# Side-chain swaps in a nanobody designed against the SCAF4 RRM domain

The target is the RNA recognition motif (RRM) of human SR-related and CTD-associated factor 4 (SCAF4). The site spans a helix, a neighbouring strand and the loop between them.

Target sequence: TTLWVGQLDKRTTQQDVASLLEEFGPIESINMIPPRGCAYIVMVHRQDAYRALQKLSRGNYKVNQKSIKIAWALN

Starting nanobody (VHH, 120 residues): EVQLVESGGGVVQPGGSLRLSCAASGFSSSALFMYWYRQAAGIERELIASISNRGVTNYVDSVKGRFTISRDNSENTMYLQMNSLRAEDTGLYYCAALIPVNRYTSGNYWGQGTLVTVSS

Computed backbone of the complex, before any changes:
Amino acid sequence: TTLWVGQLDKRTTQQDVASLLEEFGPIESINMIPPRGCAYIVMVHRQDAYRALQKLSRGNYKVNQKSIKIAWALN
Amino acid sequence: EVQLVESGGGVVQPGGSLRLSCAASGFSSSALFMYWYRQAAGIERELIASISNRGVTNYVDSVKGRFTISRDNSENTMYLQMNSLRAEDTGLYYCAALIPVNRYTSGNYWGQGTLVTVSS
């Protein structure tokens, strides 16, 4: 189960994305896609990914002072 | 190039303590997360504790209050202090780490395991 985090500032790093998601549980992998302003994240546990999506899709969360979007990655 | 080496396993009596270490090398940045897994015979490998490079920790309920994960980012070394050990804690303990392999990509890497046996 892969999360997509979008609308990332071009200066956003893997550390910034890791820090956003660290409270929800362990991370399996991070792949940043700078030309598209997004990142793909796989959490070790599916339930942690569900909780992250639910919480971060509600409200106005920001990374590097830019509001982010979060969704399930489309295959 | 990336290597994780566990140490500190051994045989202890119930109620005893052990301290595991994991030394990570072969990369220039710090690991974003480090993890301890354990695997008992006939059971799937279980994540038991994790720690971020900012010191944020998570534990499974079965080890809370008995195990403490810590890390030294300057040496890319992680520790697991295991107290009040029980027979069900017996198993092969693996460290793992989420490591940046380049500016944009991080992956998870594993050690070989160190054996912990809790028996009288």

Numbering is sequential along each chain and follows no antibody scheme. All structures and binding effects are computed rather than measured.

Initially, the binder's CDR2 faces target helix residues Q15, S19 and E22, while CDR1 reaches target loop residues P26 and I27. CDR3 follows the target strand from E28 to M32 and also bonds to target Q14. Each step makes swaps in the parent, the best binder design so far.

## Step 1: N58Q/Y104F

Introducing N58Q/Y104F is predicted to leave binding about the same, so the parent stays. Binder Q58 reaches the backbone of target E22 and E23 with hydrogen bonds that the shorter asparagine lacks, without evident benefit. Binder F104 keeps tyrosine's backbone bond to target M32 and its packing against M32 and P34, suggesting that these contacts need no hydroxyl.

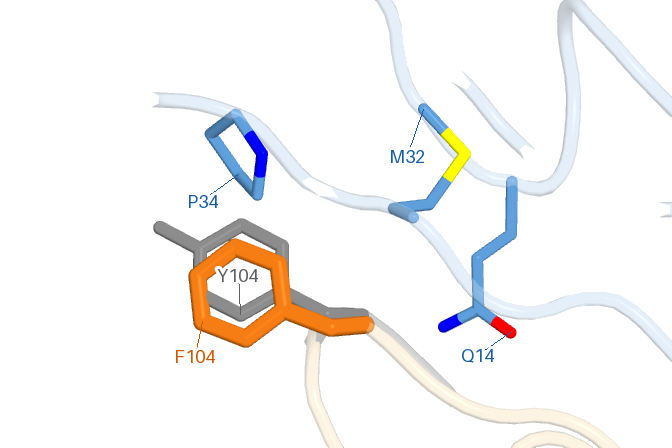
Y104F, with the old side chain in gray, the new one in orange and target Q14, M32 and P34 in blue. Each close-up shows one of several predicted models, with close polar atoms joined by dashes; some don't hold up in repeat predictions, and the text doesn't count them.

## Step 2: F33W/T105S

For F33W/T105S, the prediction is enhanced binding, and both swaps are carried forward. Binder F33 lies against target E22 and I27; the larger tryptophan also covers G25 and P26. Binder S105 preserves threonine's hydrogen bond to target N31, while binder S50 replaces L47 against target P26. Broader coverage of the loop plausibly helps, although neither swap is tested alone.

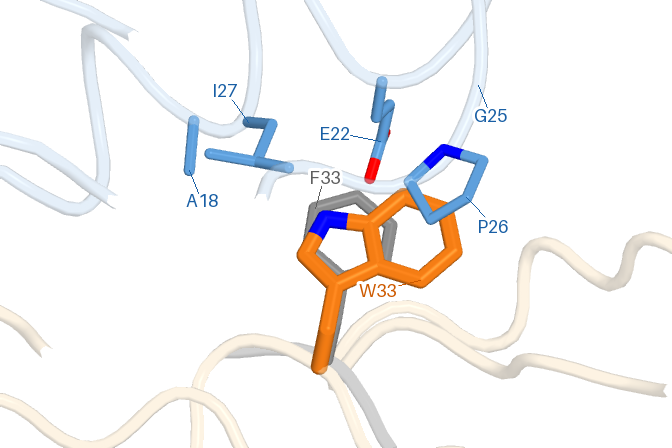
F33W beside target E22, G25, P26 and I27.

## Step 3: W33H/S106L

W33H/S106L is flagged for a large predicted affinity loss and is discarded. No reliable bound structure emerges, so only the old contacts offer clues. Histidine has less surface than tryptophan to lay over the target loop, and leucine cannot reproduce the side-chain hydrogen bond from binder S106 to target Q14. Either could matter.

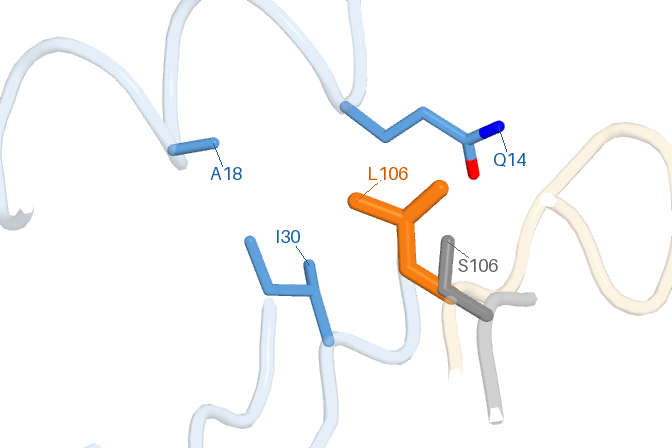
S106L near target Q14, A18 and I30.

## Step 4: S52T/Y104R

Introducing S52T/Y104R is expected to lower binding, and the parent is retained. Binder S52 hydrogen-bonds to target E22, whereas the branched threonine only grazes it. Binder R104 maintains the contacts with target M32 and P34. Binder W33, S50 and R54 each lose some packing, which suggests a poorer fit around the target helix and loop.

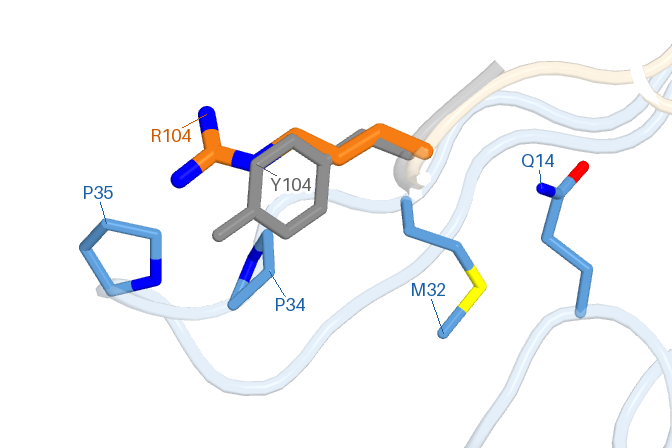
Y104R with target Q14, M32, P34 and P35.

## Step 5: P100W/R103L

The computed call on P100W/R103L is reduced binding, so neither swap is kept. Binder W100 rests against target Q14, which proline hardly reaches, and binder L103 retains arginine's backbone bond to the same residue. The contacts do not explain the loss.

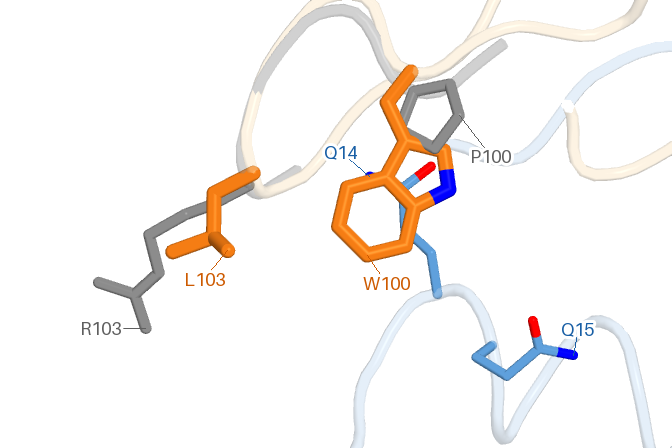
P100W and R103L beside target Q14 and Q15.

## Step 6: Y104F/N108H

Y104F/N108H registers as roughly neutral for predicted affinity, leaving the parent in place. Binder F104 again preserves the contacts with target M32 and P34. Binder N108 bonds to the backbone of target E28, while histidine bonds to its side chain and lies against it, apparently an even exchange.

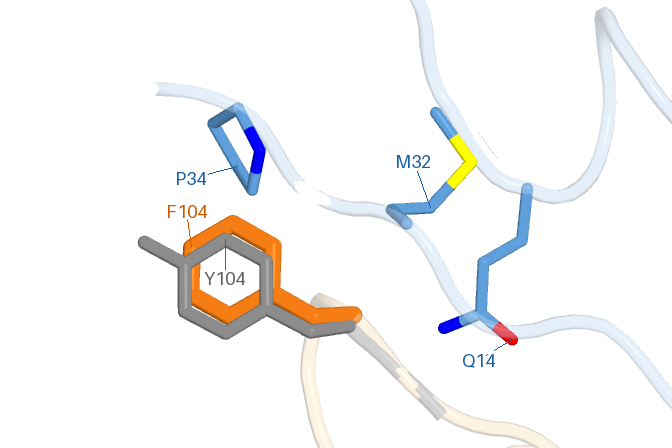
Y104F near target Q14, M32 and P34.

## Step 7: W33T/P100Q

Introducing W33T/P100Q lowers modelled binding, and the pair is dropped. Threonine gives up tryptophan's coverage of target G25, P26 and I27 and only brushes E22. Binder S52 also loses its hydrogen bond to target E22. Binder Q100 sits more closely against target Q14 than proline does, but this seems insufficient compensation.

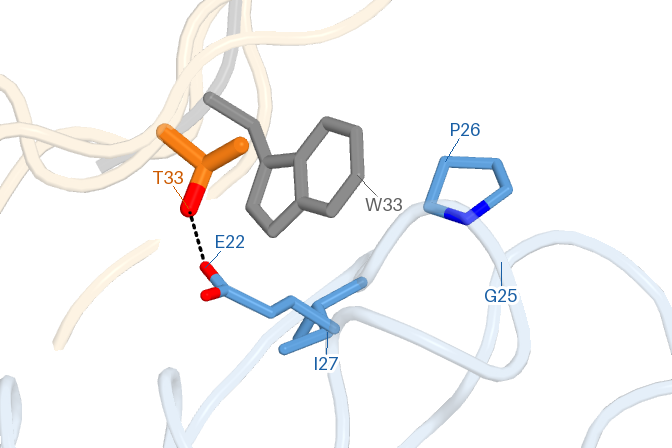
W33T with target E22, G25, P26 and I27.

## Step 8: L32Y/S50Y

For L32Y/S50Y, the prediction is greatly reduced binding, so the parent stands. Binder Y32 contacts target Q15 as leucine does. Binder Y50 keeps serine's contact with target P26 and adds hydrogen bonds to the backbone of target E22 and G25, while binder N53 loses its bond to target Q15. These contacts hardly account for so large a loss; the bulky rings may strain the fit.

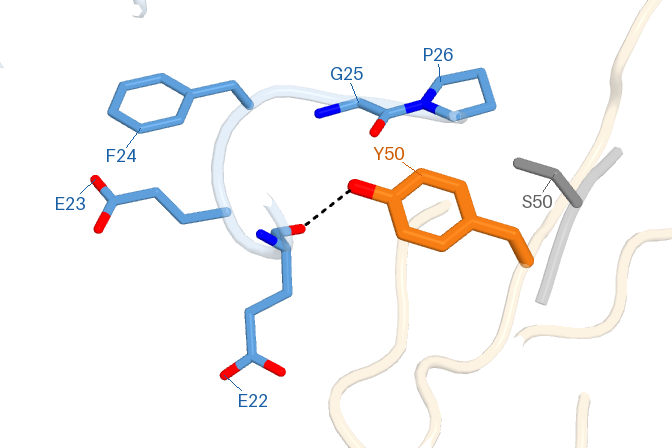
S50Y beside target E22, E23, F24, G25 and P26.

## Step 9: L32S/R54T

L32S/R54T is flagged for a computed affinity loss and is set aside. Binder R54 forms a salt bridge with target E22 and a hydrogen bond with target S19. Threonine still bonds to E22 but offers no charge and misses S19. Binder S32 also gives up most of leucine's contact with target Q15, so both swaps may loosen the hold on the helix.

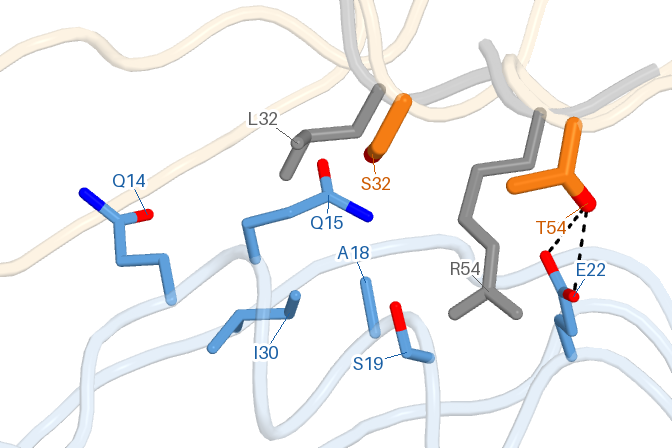
L32S and R54T near target Q15, A18, S19 and E22.

## Step 10: S50V/Y104F

Introducing S50V/Y104F is predicted to weaken binding, and the parent is unchanged. Binder V50 meets target P26 as serine does, and binder F104 stays against target M32 and P34, so the contacts give no explanation. The earlier neutral pairs containing Y104F hint that valine fits poorly, without establishing it.

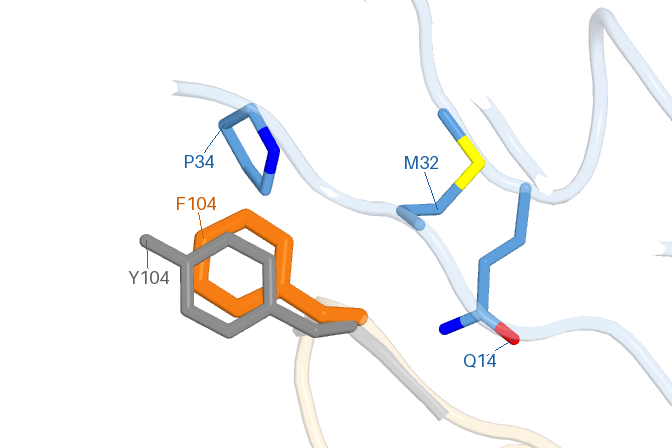
Y104F alongside target Q14, M32 and P34.

## Step 11: N58H/S106N

The computed call on N58H/S106N is enhanced binding, making this the new parent. Where binder N58 only skims target G25 and P26, histidine settles against both and bonds to the backbone of target E22. Binder N106 loses the bonds made by serine's backbone, but its amide side chain links target Q14 to the backbone of target I30. Either swap may outweigh the lost bond between binder S105 and target N31.

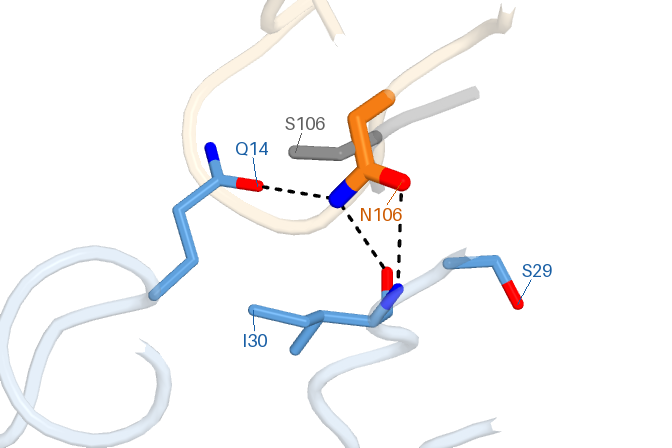
S106N with target Q14, S29 and I30.

## Step 12: W33P/P100L

W33P/P100L signals a large drop in predicted affinity and is not retained. The complex cannot be modelled with confidence. In the parent, binder W33 covers the target loop and binder P100 lies against target Q14. Removing the indole could cost packing, while adding one proline and removing another could reshape CDR1 and CDR3.

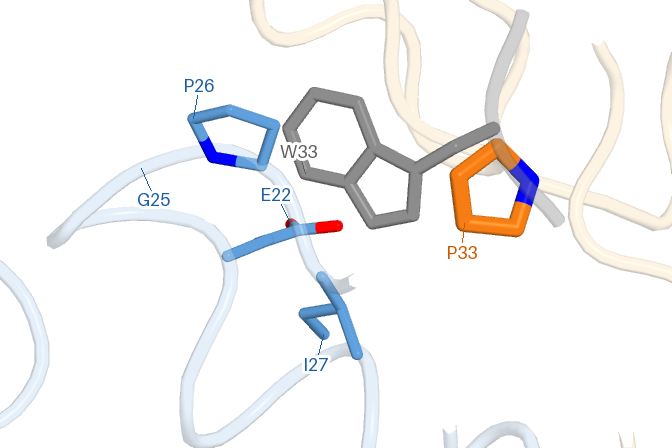
W33P near target E22, G25, P26 and I27.

## Step 13: T57P/R103P

Introducing T57P/R103P is expected to raise binding, and both swaps join the parent. Binder position 57 has no persistent target contact before or after, and binder P103 keeps arginine's backbone bond to target Q14. Binder S52, N53 and L98 gain packing, although hydrogen bonds to target Q15 and S19 disappear. Proline restricts backbone motion, so one or both swaps may steady the bound conformation.

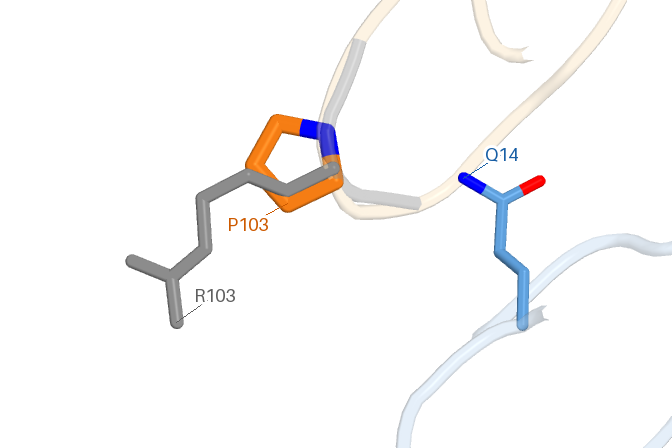
R103P beside target Q14.

## Step 14: W33F/H58Y

For W33F/H58Y, the prediction is reduced binding, and neither swap is adopted. Returning to phenylalanine uncovers target G25. Binder Y58 keeps contact with target P26 and bonds to target H45, but abandons histidine's bond to the target E22 backbone and its packing against E23 and G25. Thinner coverage where the helix meets the loop may explain the result.

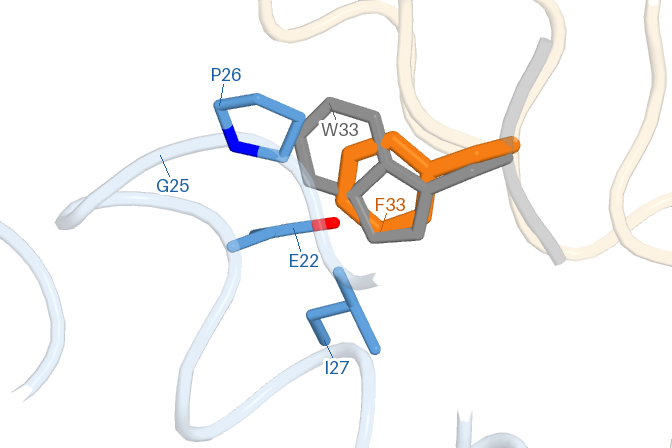
W33F with target E22, G25, P26 and I27.

## Step 15: W33L/P57T

W33L/P57T is flagged for a modelled affinity loss, so the parent remains. Of tryptophan's target partners, leucine keeps only I27, and binder Y35 and S50 lose their packing against target P26. The restored binder T57 still has no lasting target contact. Reduced loop coverage and a more flexible CDR2 are both possible causes, despite regained bonds to target Q15 and S19.

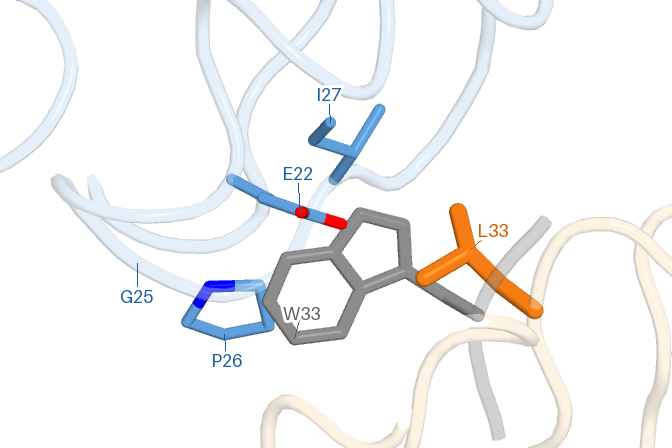
W33L beside target E22, G25, P26 and I27.

## Step 16: W33Y/L98V

Introducing W33Y/L98V sharply lowers predicted binding, and the pair is rejected. Binder Y33 keeps tryptophan's partners and adds bonds to the backbone of target E22 and G25. Binder L98 spans target I27, E28 and S29, whereas the shorter valine reaches only E28. Binder L47 and H58 also lose contact with target P26, suggesting that the new hydrogen bonds cannot replace the lost packing.

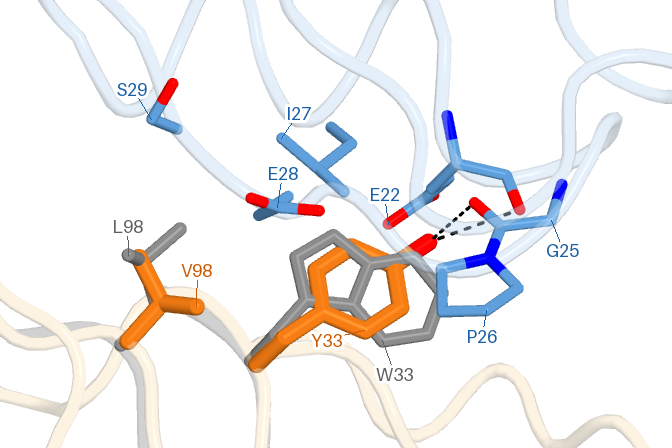
W33Y and L98V near target E22, G25, P26, I27, E28 and S29.

## Step 17: L98T/Y104L

The computed call on L98T/Y104L is much weaker binding, and the parent is kept. No dependable binding geometry is found. Threonine is shorter and more polar than the leucine facing target I27 to S29, and Y104L removes the ring lying against target M32 and P34. CDR3 may therefore lose support at both ends of the strand.

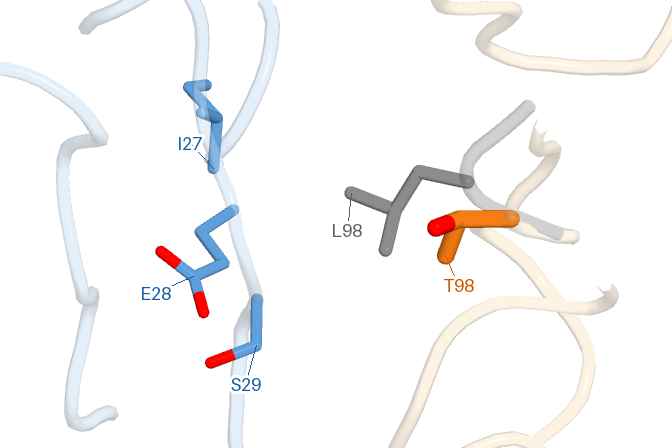
L98T with target I27, E28 and S29.

## The combined design: F33W/T57P/N58H/R103P/T105S/S106N

The best design comes from step 13 and includes the swaps from steps 2 and 11. Its predicted binding is far better than that of the starting nanobody, and its interface is modelled with confidence.

Final sequence: EVQLVESGGGVVQPGGSLRLSCAASGFSSSALWMYWYRQAAGIERELIASISNRGVPHYVDSVKGRFTISRDNSENTMYLQMNSLRAEDTGLYYCAALIPVNPYSNGNYWGQGTLVTVSS

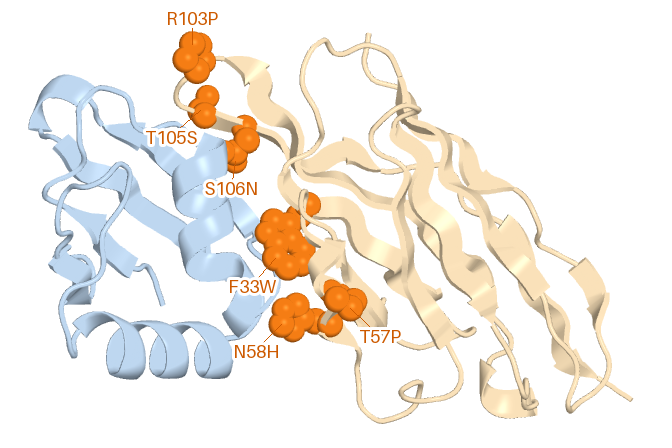
The whole final complex, with the target in pale blue, the binder in pale orange and side chains that differ from the start as orange spheres.

## What this target wants from a binder

Because the swaps come in pairs, preferences at single positions are inferences. Over target E22 and the G25–I27 loop, the predictions favor broad ring surfaces, supplied by binder W33, Y35 and H58. The acidic E22 also suits a small hydrogen-bond donor at binder position 52 and a positive charge at 54.

Along the target strand, the predictions favor leucine at binder position 98, tyrosine or phenylalanine at 104, and a compact polar residue such as asparagine at 106. Proline is accommodated at binder positions 57 and 103, where the side chains make little target contact.

The predictions argue against replacing binder W33, shortening L32, R54 or L98, enlarging S50, or placing leucine at 106. Extra hydrogen bonds alone do not ensure a gain: the favored designs keep the target loop covered while holding both the helix and the strand.